The target is a ubiquitin-like domain-containing protein from Scenedesmaceae.

Target sequence: MDLGQLEATKAAWGDERAKEIAQEEGQDCSIVLQLPDGTQHPHTFKMGATVAYVKLQVEQAYSIPMGKQKLTTSQGKTLIDPLSLADCPGITPDAACLVLVSEIGE

Starting minibinder sequence: SLKRKRRIIRKILKSIIMHIRFIYLYIKFAIENPGGLSEEILEYIYNEIKEAIEQIKDAIEYLIDILQ

Predicted starting complex, target first:
Amino acid sequence: MDLGQLEATKAAWGDERAKEIAQEEGQDCSIVLQLPDGTQHPHTFKMGATVAYVKLQVEQAYSIPMGKQKLTTSQGKTLIDPLSLADCPGITPDAACLVLVSEIGE
Amino acid sequence: SLKRKRRIIRKILKSIIMHIRFIYLYIKFAIENPGGLSEEILEYIYNEIKEAIEQIKDAIEYLIDILQ
């Protein structure tokens, strides 16, 4: 096994996780993403979307690799990849939710 | 509900197992290439392992919370 093959396997697993439940539950959820530079960016996700899917959208929009992202609520709860937003503490469809995006240190 | 909690626990455990697998594969790669790894490649591998450990830590903390 070489490093390129390992990286491809890891990327495929991350993509599979991001797509698994992204479209299953239909209520919209307003998420305000605060990037490491402090800027805030409003987004809409389905409550059935996974945290991995949210991280993928952050990577595509802002060039922050999914593996370096740590997403936390304003209450300090870390959002972990396998959960849907519906399963995350502090995420509700009733109001905009602030989610902080930080980078895991080099 | 208990069914939802069990489903969430299974998802978290699968994620932990996969991150452990990737840590193992990175270490195996480093061991199997003892004379061919540059400092840059070793630092990259170290950082990837560190990121995986952080993911595992966060997942375990969540798992402990849900089991209470």

All structures here are computer models, and every effect on binding is predicted from them rather than measured.

## Design 1: R4L and Y62F

Problem: Tell me whether substituting R4L and Y62F into the starting binder affects its predicted binding.

Solution: It seems to: predicted binding weakens. The binder's Arg4, on helix 1, originally forms a salt bridge with target Asp87 and a hydrogen bond to the backbone of Ala86. Its Tyr62, on helix 2, rests against target Ile80, Leu83 and Pro89 and hydrogen-bonds to the backbone of Asp87. Neither new side chain can make those polar bonds, but the variant cannot be placed reliably on the target, so the cause is uncertain. The starting design remains the running best.

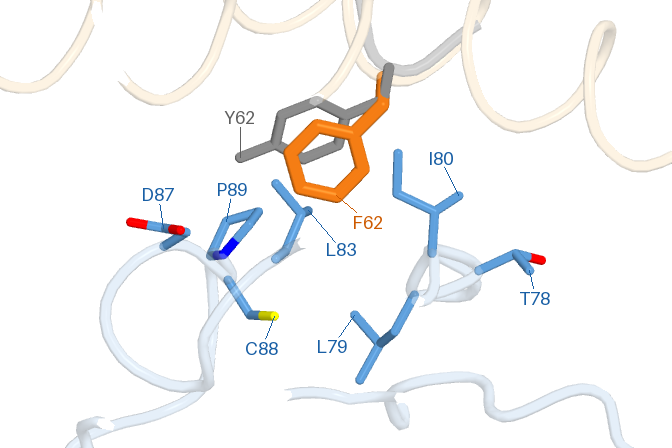
Y62F is shown near target residues including Ile80, Leu83, Asp87 and Pro89, with the old side chain gray, the new one orange and the target's residues blue. In every panel, a dashed line is a polar contact in that particular model; the description keeps to bonds found in a majority of the models.

## Design 2: E51I

Problem: True or false: E51I would boost the binder's predicted affinity.

Solution: True, predicted affinity goes up. Glu51, on the binder's helix 2, only grazes target Gly67, Lys68 and Ile104, whereas isoleucine settles against Ile104. A branched hydrocarbon probably suits that nonpolar neighbor better than a carboxylate does. Binder Tyr26 also gains a hydrogen bond to target Lys10. E51I is carried forward.

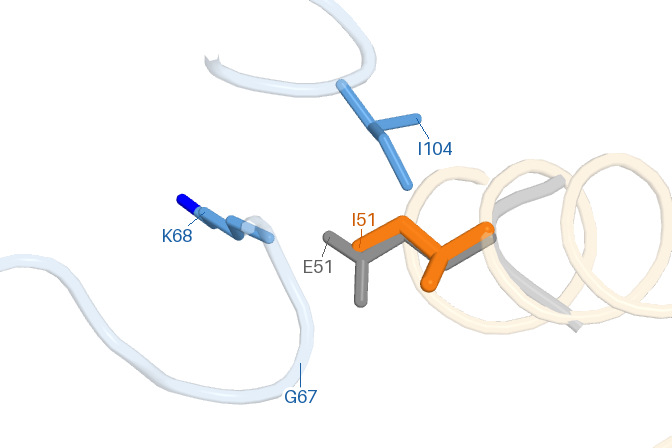
E51I is shown with target Gly67, Lys68 and Ile104.

## Design 3: F29L

Problem: In the model, does the F29L variant hold onto the target as well as the running best?

Solution: Yes, it is predicted to hold just as well. Like phenylalanine, leucine at this helix 1 position lies against target Asp2 and Leu3, which suggests that the contact needs no aromatic ring. The running best keeps Phe29.

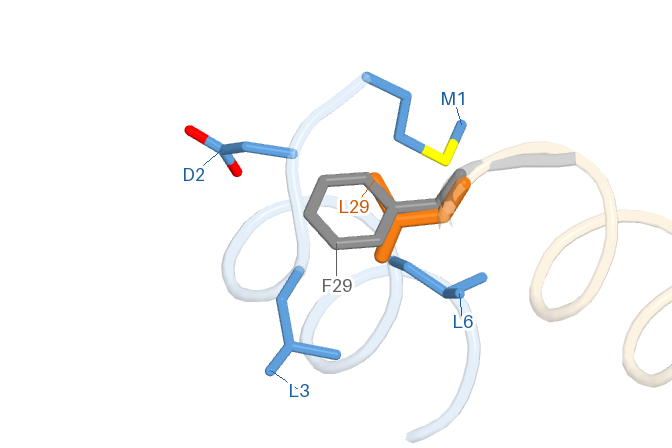
F29L is shown with target Met1, Asp2, Leu3 and Leu6.

## Design 4: M18E

Problem: Is the M18E variant predicted to bind worse than the running best?

Solution: No, the predictions are comparable. The binder's Met18, midway along helix 1, leans on target Trp13, and so does glutamate. Its methylene groups may supply enough contact while its charge stays in water. The substitution is not kept.

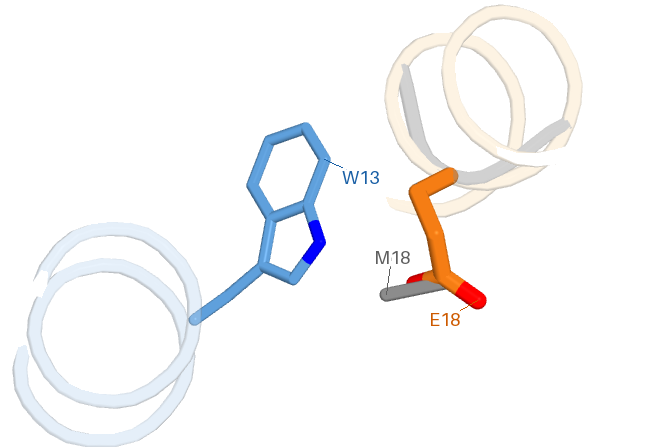
M18E is shown beside target Trp13.

## Design 5: A59L

Problem: Tell me whether A59L changes how well the binder is expected to bind.

Solution: It seems to: computed binding weakens. Ala59, on the binder's helix 2, just brushes target Ile80, and leucine finds no lasting target contact. The salt bridges from binder Arg4 and Glu54 to target Asp87 and Lys70, respectively, also disappear, so the extra bulk may shift how the helices sit. Alanine stays.

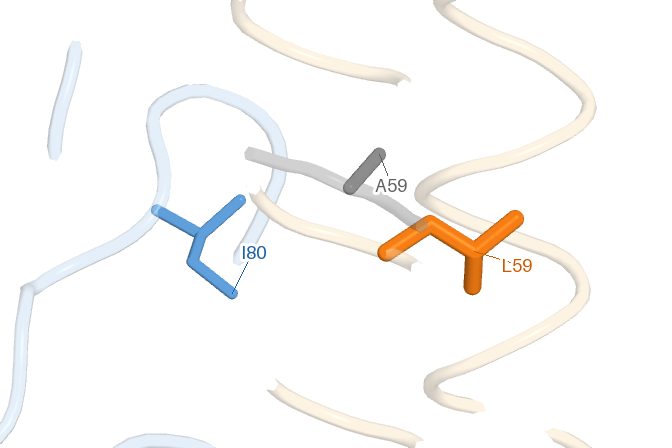
A59L is shown with target Ile80.

## Design 6: Q55Y

Problem: True or false: Q55Y would raise the modelled affinity.

Solution: False; modelled affinity stays level. Gln55, on the binder's helix 2, skims target Lys55, Gly67 and Ile104, while tyrosine makes fuller contact with target Ile80 and Asp81. Elsewhere, binder Glu48 gains a salt bridge to target Lys68, and binder Arg7 loses its bridge to target Asp87. The gains and losses may cancel. Q55Y is set aside.

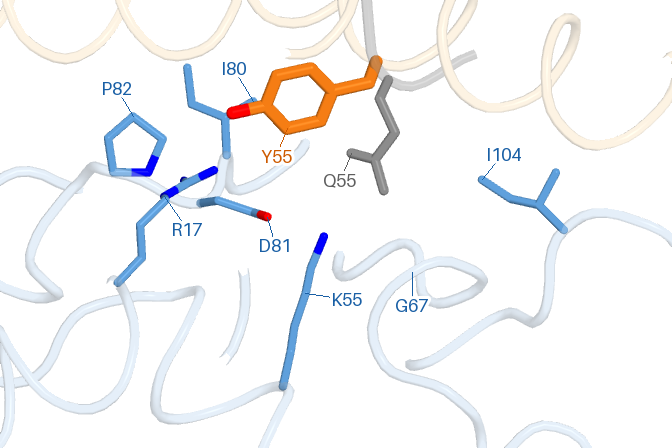
Q55Y is shown among target residues including Gly67, Ile80, Asp81 and Ile104.

## Design 7: S15Y and Q55F

Problem: With S15Y and Q55F together, is the binder expected to hold on as well as before?

Solution: Yes, and the prediction is even better. On helix 1, binder Ser15 meets only target Pro82, but tyrosine also reaches Trp13, Arg17 and Asp81. Binder Phe55 replaces glutamine's glancing contacts by lying against target Ile80, Asp81 and Pro82. The rings plausibly cover this loop better than the smaller polar side chains, although neither can be credited alone. Both substitutions are carried forward.

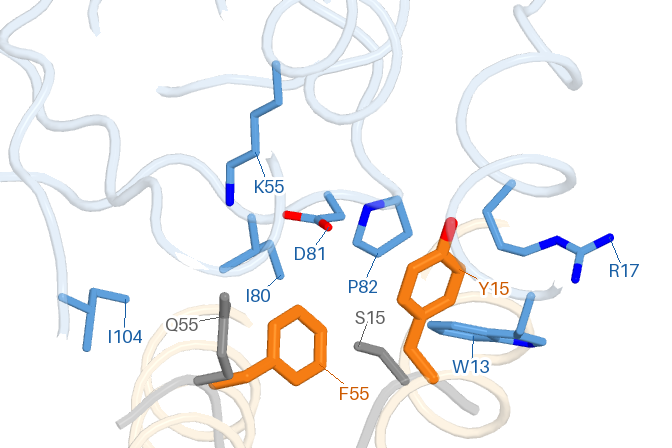
S15Y and Q55F are shown with target residues including Trp13, Arg17, Ile80, Asp81 and Pro82.

## Design 8: K11W and D58Q

Problem: Is predicted binding worse with K11W and D58Q than in the running best?

Solution: Yes, it is predicted to be far worse. Binder Lys11, on helix 1, touches target Pro82 and hydrogen-bonds to its backbone; tryptophan lies against target Arg17 and Glu20 instead. On helix 2, replacing binder Asp58 with neutral glutamine preserves contact with target Thr78 but removes the salt bridge to Lys70. Either loss could matter, and their effects cannot be separated here. Both substitutions are dropped.

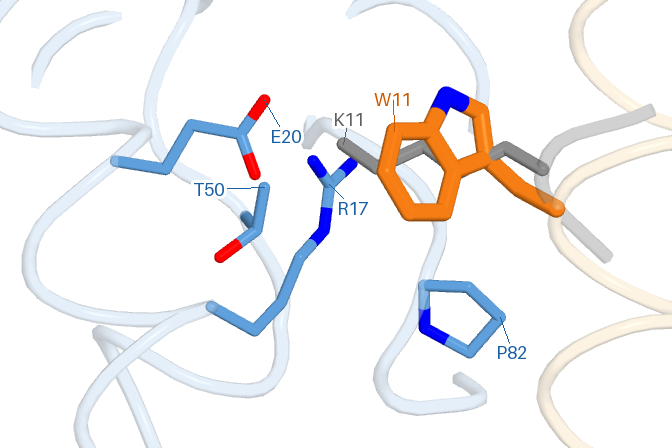
K11W is shown with target Arg17, Glu20, Thr50 and Pro82.

## Design 9: Y62S

Problem: Tell me whether Y62S affects the computed binding.

Solution: It seems to: computed binding improves. Binder Tyr62 touches target Ile80 and Leu83 and hydrogen-bonds to the backbone of Asp87, while serine retains only the Ile80 contact. Those losses do not explain the gain. A smaller residue may let the binder settle differently, since its Ile12, His19 and Phe55 now meet target Leu83, Trp13 and Gly67, respectively, although its Lys11 leaves target Pro82. Y62S joins the running best.

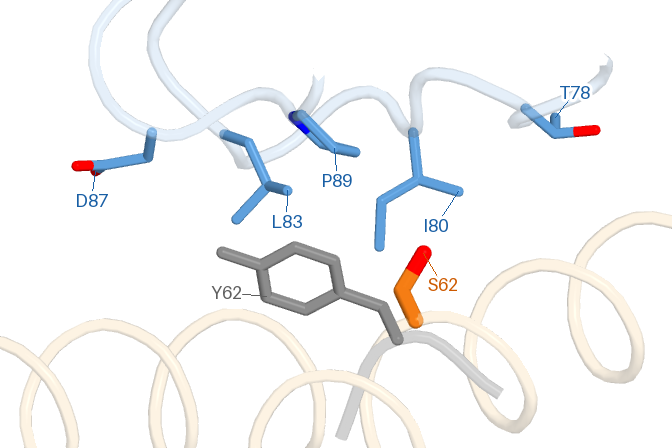
Y62S is shown with target Thr78, Ile80, Leu83, Asp87 and Pro89.

## Design 10: E48R

Problem: True or false: E48R would increase the predicted affinity.

Solution: False; predicted affinity goes down. Glu48, on the binder's helix 2, sits near the like charge of target Glu7 but forms a salt bridge with Lys10. Arginine loses that bridge and brings its own positive charge close to the lysine. Pairing with target Lys10 apparently matters more than avoiding Glu7. Glutamate stays.

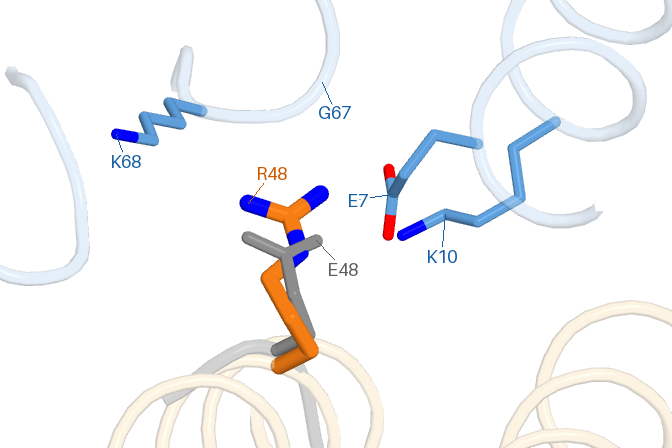
E48R is shown with target Glu7, Lys10, Gly67 and Lys68.

## Design 11: A59N

Problem: Does the modelled A59N variant grip the target as well as the running best?

Solution: No, it is predicted to hold on far less well. Asparagine makes more contact with target Ile80 than alanine does, but binder Ile12 loses target Leu83, and binder His19 loses target Trp13. Since nonpolar leucine also fares poorly here, size is the likely shared problem. The binder keeps Ala59.

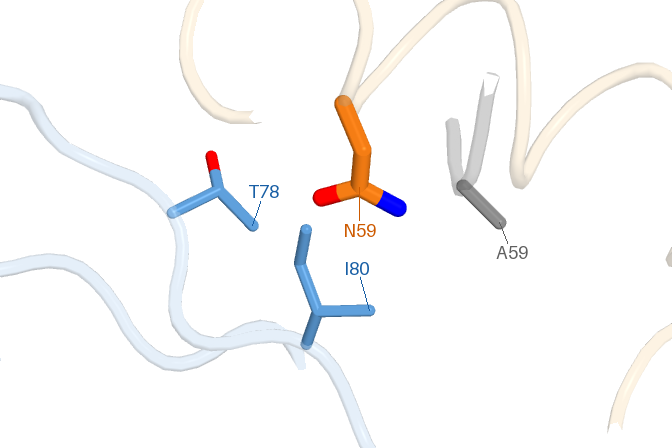
A59N is shown near target Thr78 and Ile80, with the old binder laid onto the new pose.

## Design 12: M18E

Problem: Is M18E, now in a binder that also carries S15Y, Q55F and Y62S, expected to bind worse than the running best?

Solution: No, predicted binding is comparable. This time glutamate only brushes target Trp13 and Arg17, where methionine rests against Trp13. Close contact at this position therefore seems dispensable. The running best is unchanged.

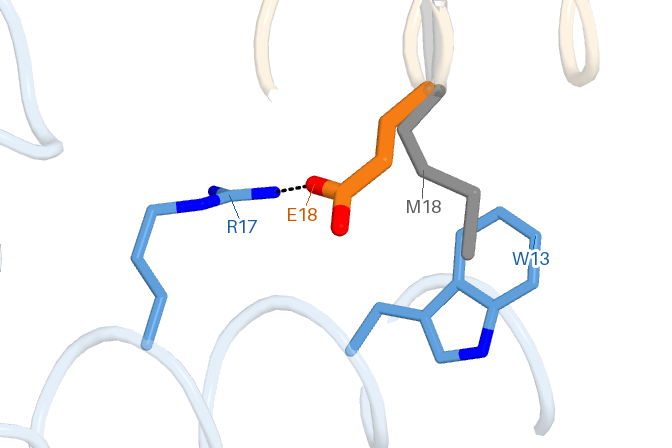
M18E is shown with target Trp13 and Arg17.

## Design 13: R4N

Problem: Tell me whether R4N alters predicted binding.

Solution: It doesn't appear to. Binder Arg4 forms a salt bridge with target Asp87, which the shorter, neutral asparagine hardly reaches. However, binder Lys11 picks up a bridge to the same aspartate and may compensate. R4N is not kept.

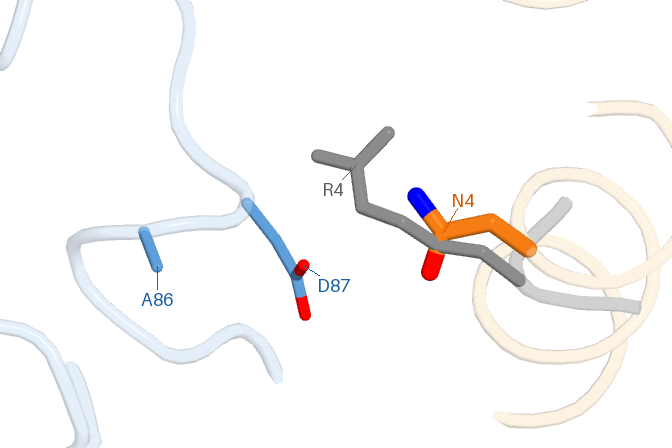
R4N is shown with target Ala86 and Asp87.

## Design 14: L25P

Problem: True or false: L25P would boost the computed affinity.

Solution: False; computed affinity stays level. Leu25, on the binder's helix 1, contacts target Leu6, whereas proline meets Thr9. Nearby contacts rearrange: binder Tyr15 and Met18 leave target Trp13, while binder His19 gains a hydrogen bond to it. Proline usually strains a helix because it lacks a backbone amide hydrogen, and the contacts do not clearly explain why it is tolerated. Leucine stays.

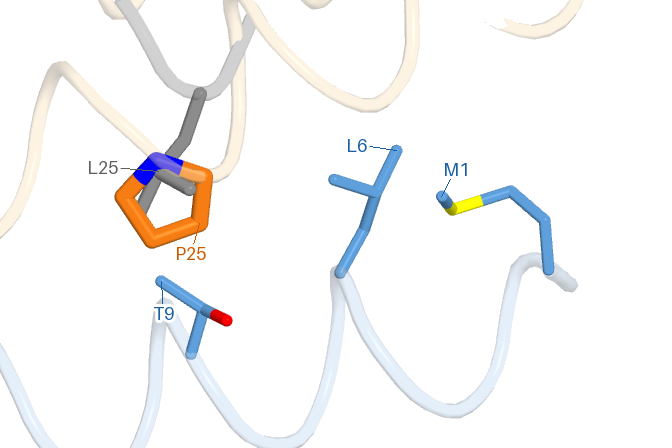
L25P is shown with target Met1, Leu6 and Thr9.

## Design 15: M18K

Problem: Is the M18K variant predicted to hold on as well as the running best?

Solution: No, in the model it holds on less well. Lysine retains methionine's contact with target Trp13, though binder Ile51 loses touch with target Lys68. Because glutamate is tolerated here, the sign of the charge may matter, perhaps through the nearby target Arg17, but the contacts show no direct repulsion. M18K is dropped.

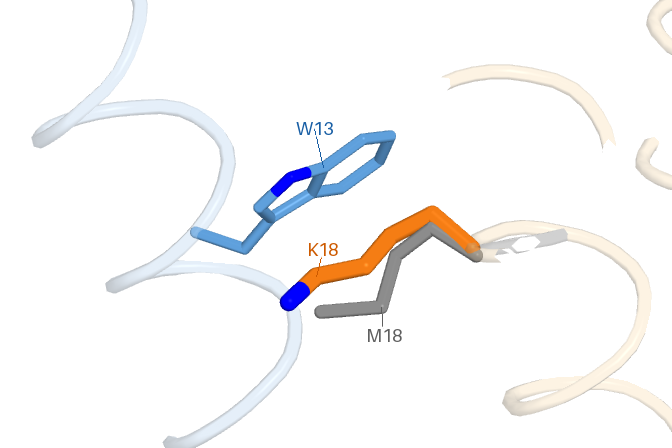
M18K is shown beside target Trp13.

## Design 16: I12L

Problem: Is the I12L variant computed to bind worse than the running best?

Solution: No, it is predicted to bind better. Both isomers reach from helix 1 to target Ile80 and Leu83. Leucine branches farther from the backbone and generally suits helices better, which may improve the fit. Binder Ile8 and Lys11 gain contact with target Leu83, and that lysine returns to target Pro82, although binder His19 and Phe22 leave target Trp13. I12L is carried forward.

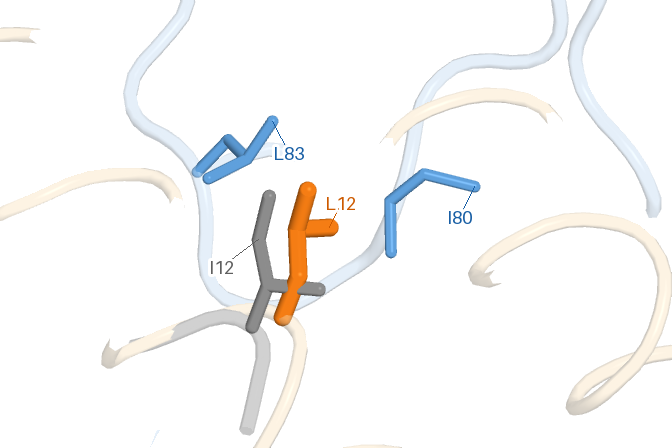
I12L is shown with target Ile80 and Leu83.

## Design 17: D58E

Problem: Tell me whether D58E affects the modelled binding.

Solution: It seems to: modelled binding weakens. Glutamate preserves binder Asp58's salt bridge to target Lys70 and its contact with Thr78. It even lies along the lysine and adds a hydrogen bond to the threonine, so the contacts do not explain the decline. The longer, more flexible side chain may cost more to hold in place. Aspartate stays.

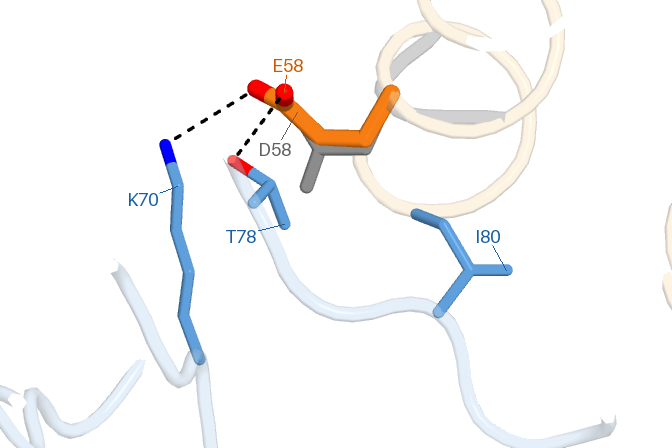
D58E is shown with target Lys70, Thr78 and Ile80.

## What the predictions favor

The best design overall is design 16, which carries I12L, S15Y, E51I, Q55F and Y62S and is predicted to bind far better than the starting binder.

Final sequence: SLKRKRRIIRKLLKYIIMHIRFIYLYIKFAIENPGGLSEEILEYIYNEIKIAIEFIKDAIESLIDILQ

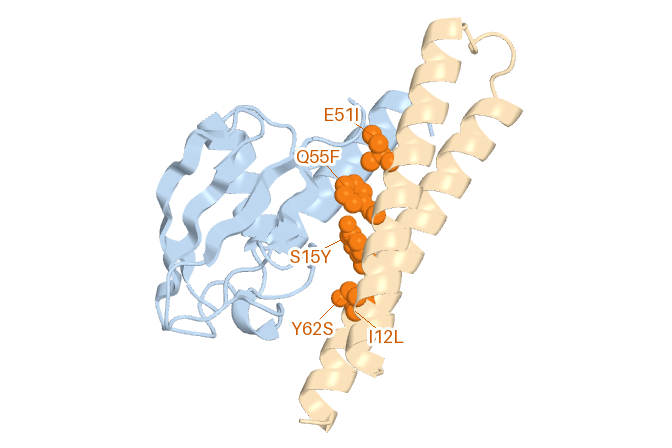
The whole final complex is shown with the target pale blue, the binder pale orange and the side chains that differ from the start as orange spheres.

The predictions favor nonpolar and aromatic cover for the target's loop from Ile80 to Leu83, supplied by binder Ile8, Leu12 and Tyr15, with Lys11 alongside. They also favor hydrophobic side chains beside target Ile104, where binder Ile51 and Phe55 both sit in the confidently modelled final interface. Binder Phe22, Leu25, Tyr26, Phe29 and Tyr44 cover the target's N-terminal helix, with leucine serving equally well at position 29.

Complementary charges surround these patches. Binder Arg4 and Arg7 pair with target Asp87, though asparagine can replace Arg4. The binder's acidic residues meet target lysines: Glu48 with Lys10, Glu54 and Asp58 with Lys70, and Asp65 with Lys77.

In the binder, the predictions prefer short side chains near the end of helix 2: aspartate at 58, alanine at 59 and serine at 62. They argue against extra bulk at 59, positive charge at 18 or 48, and the pairs R4L with Y62F and K11W with D58Q.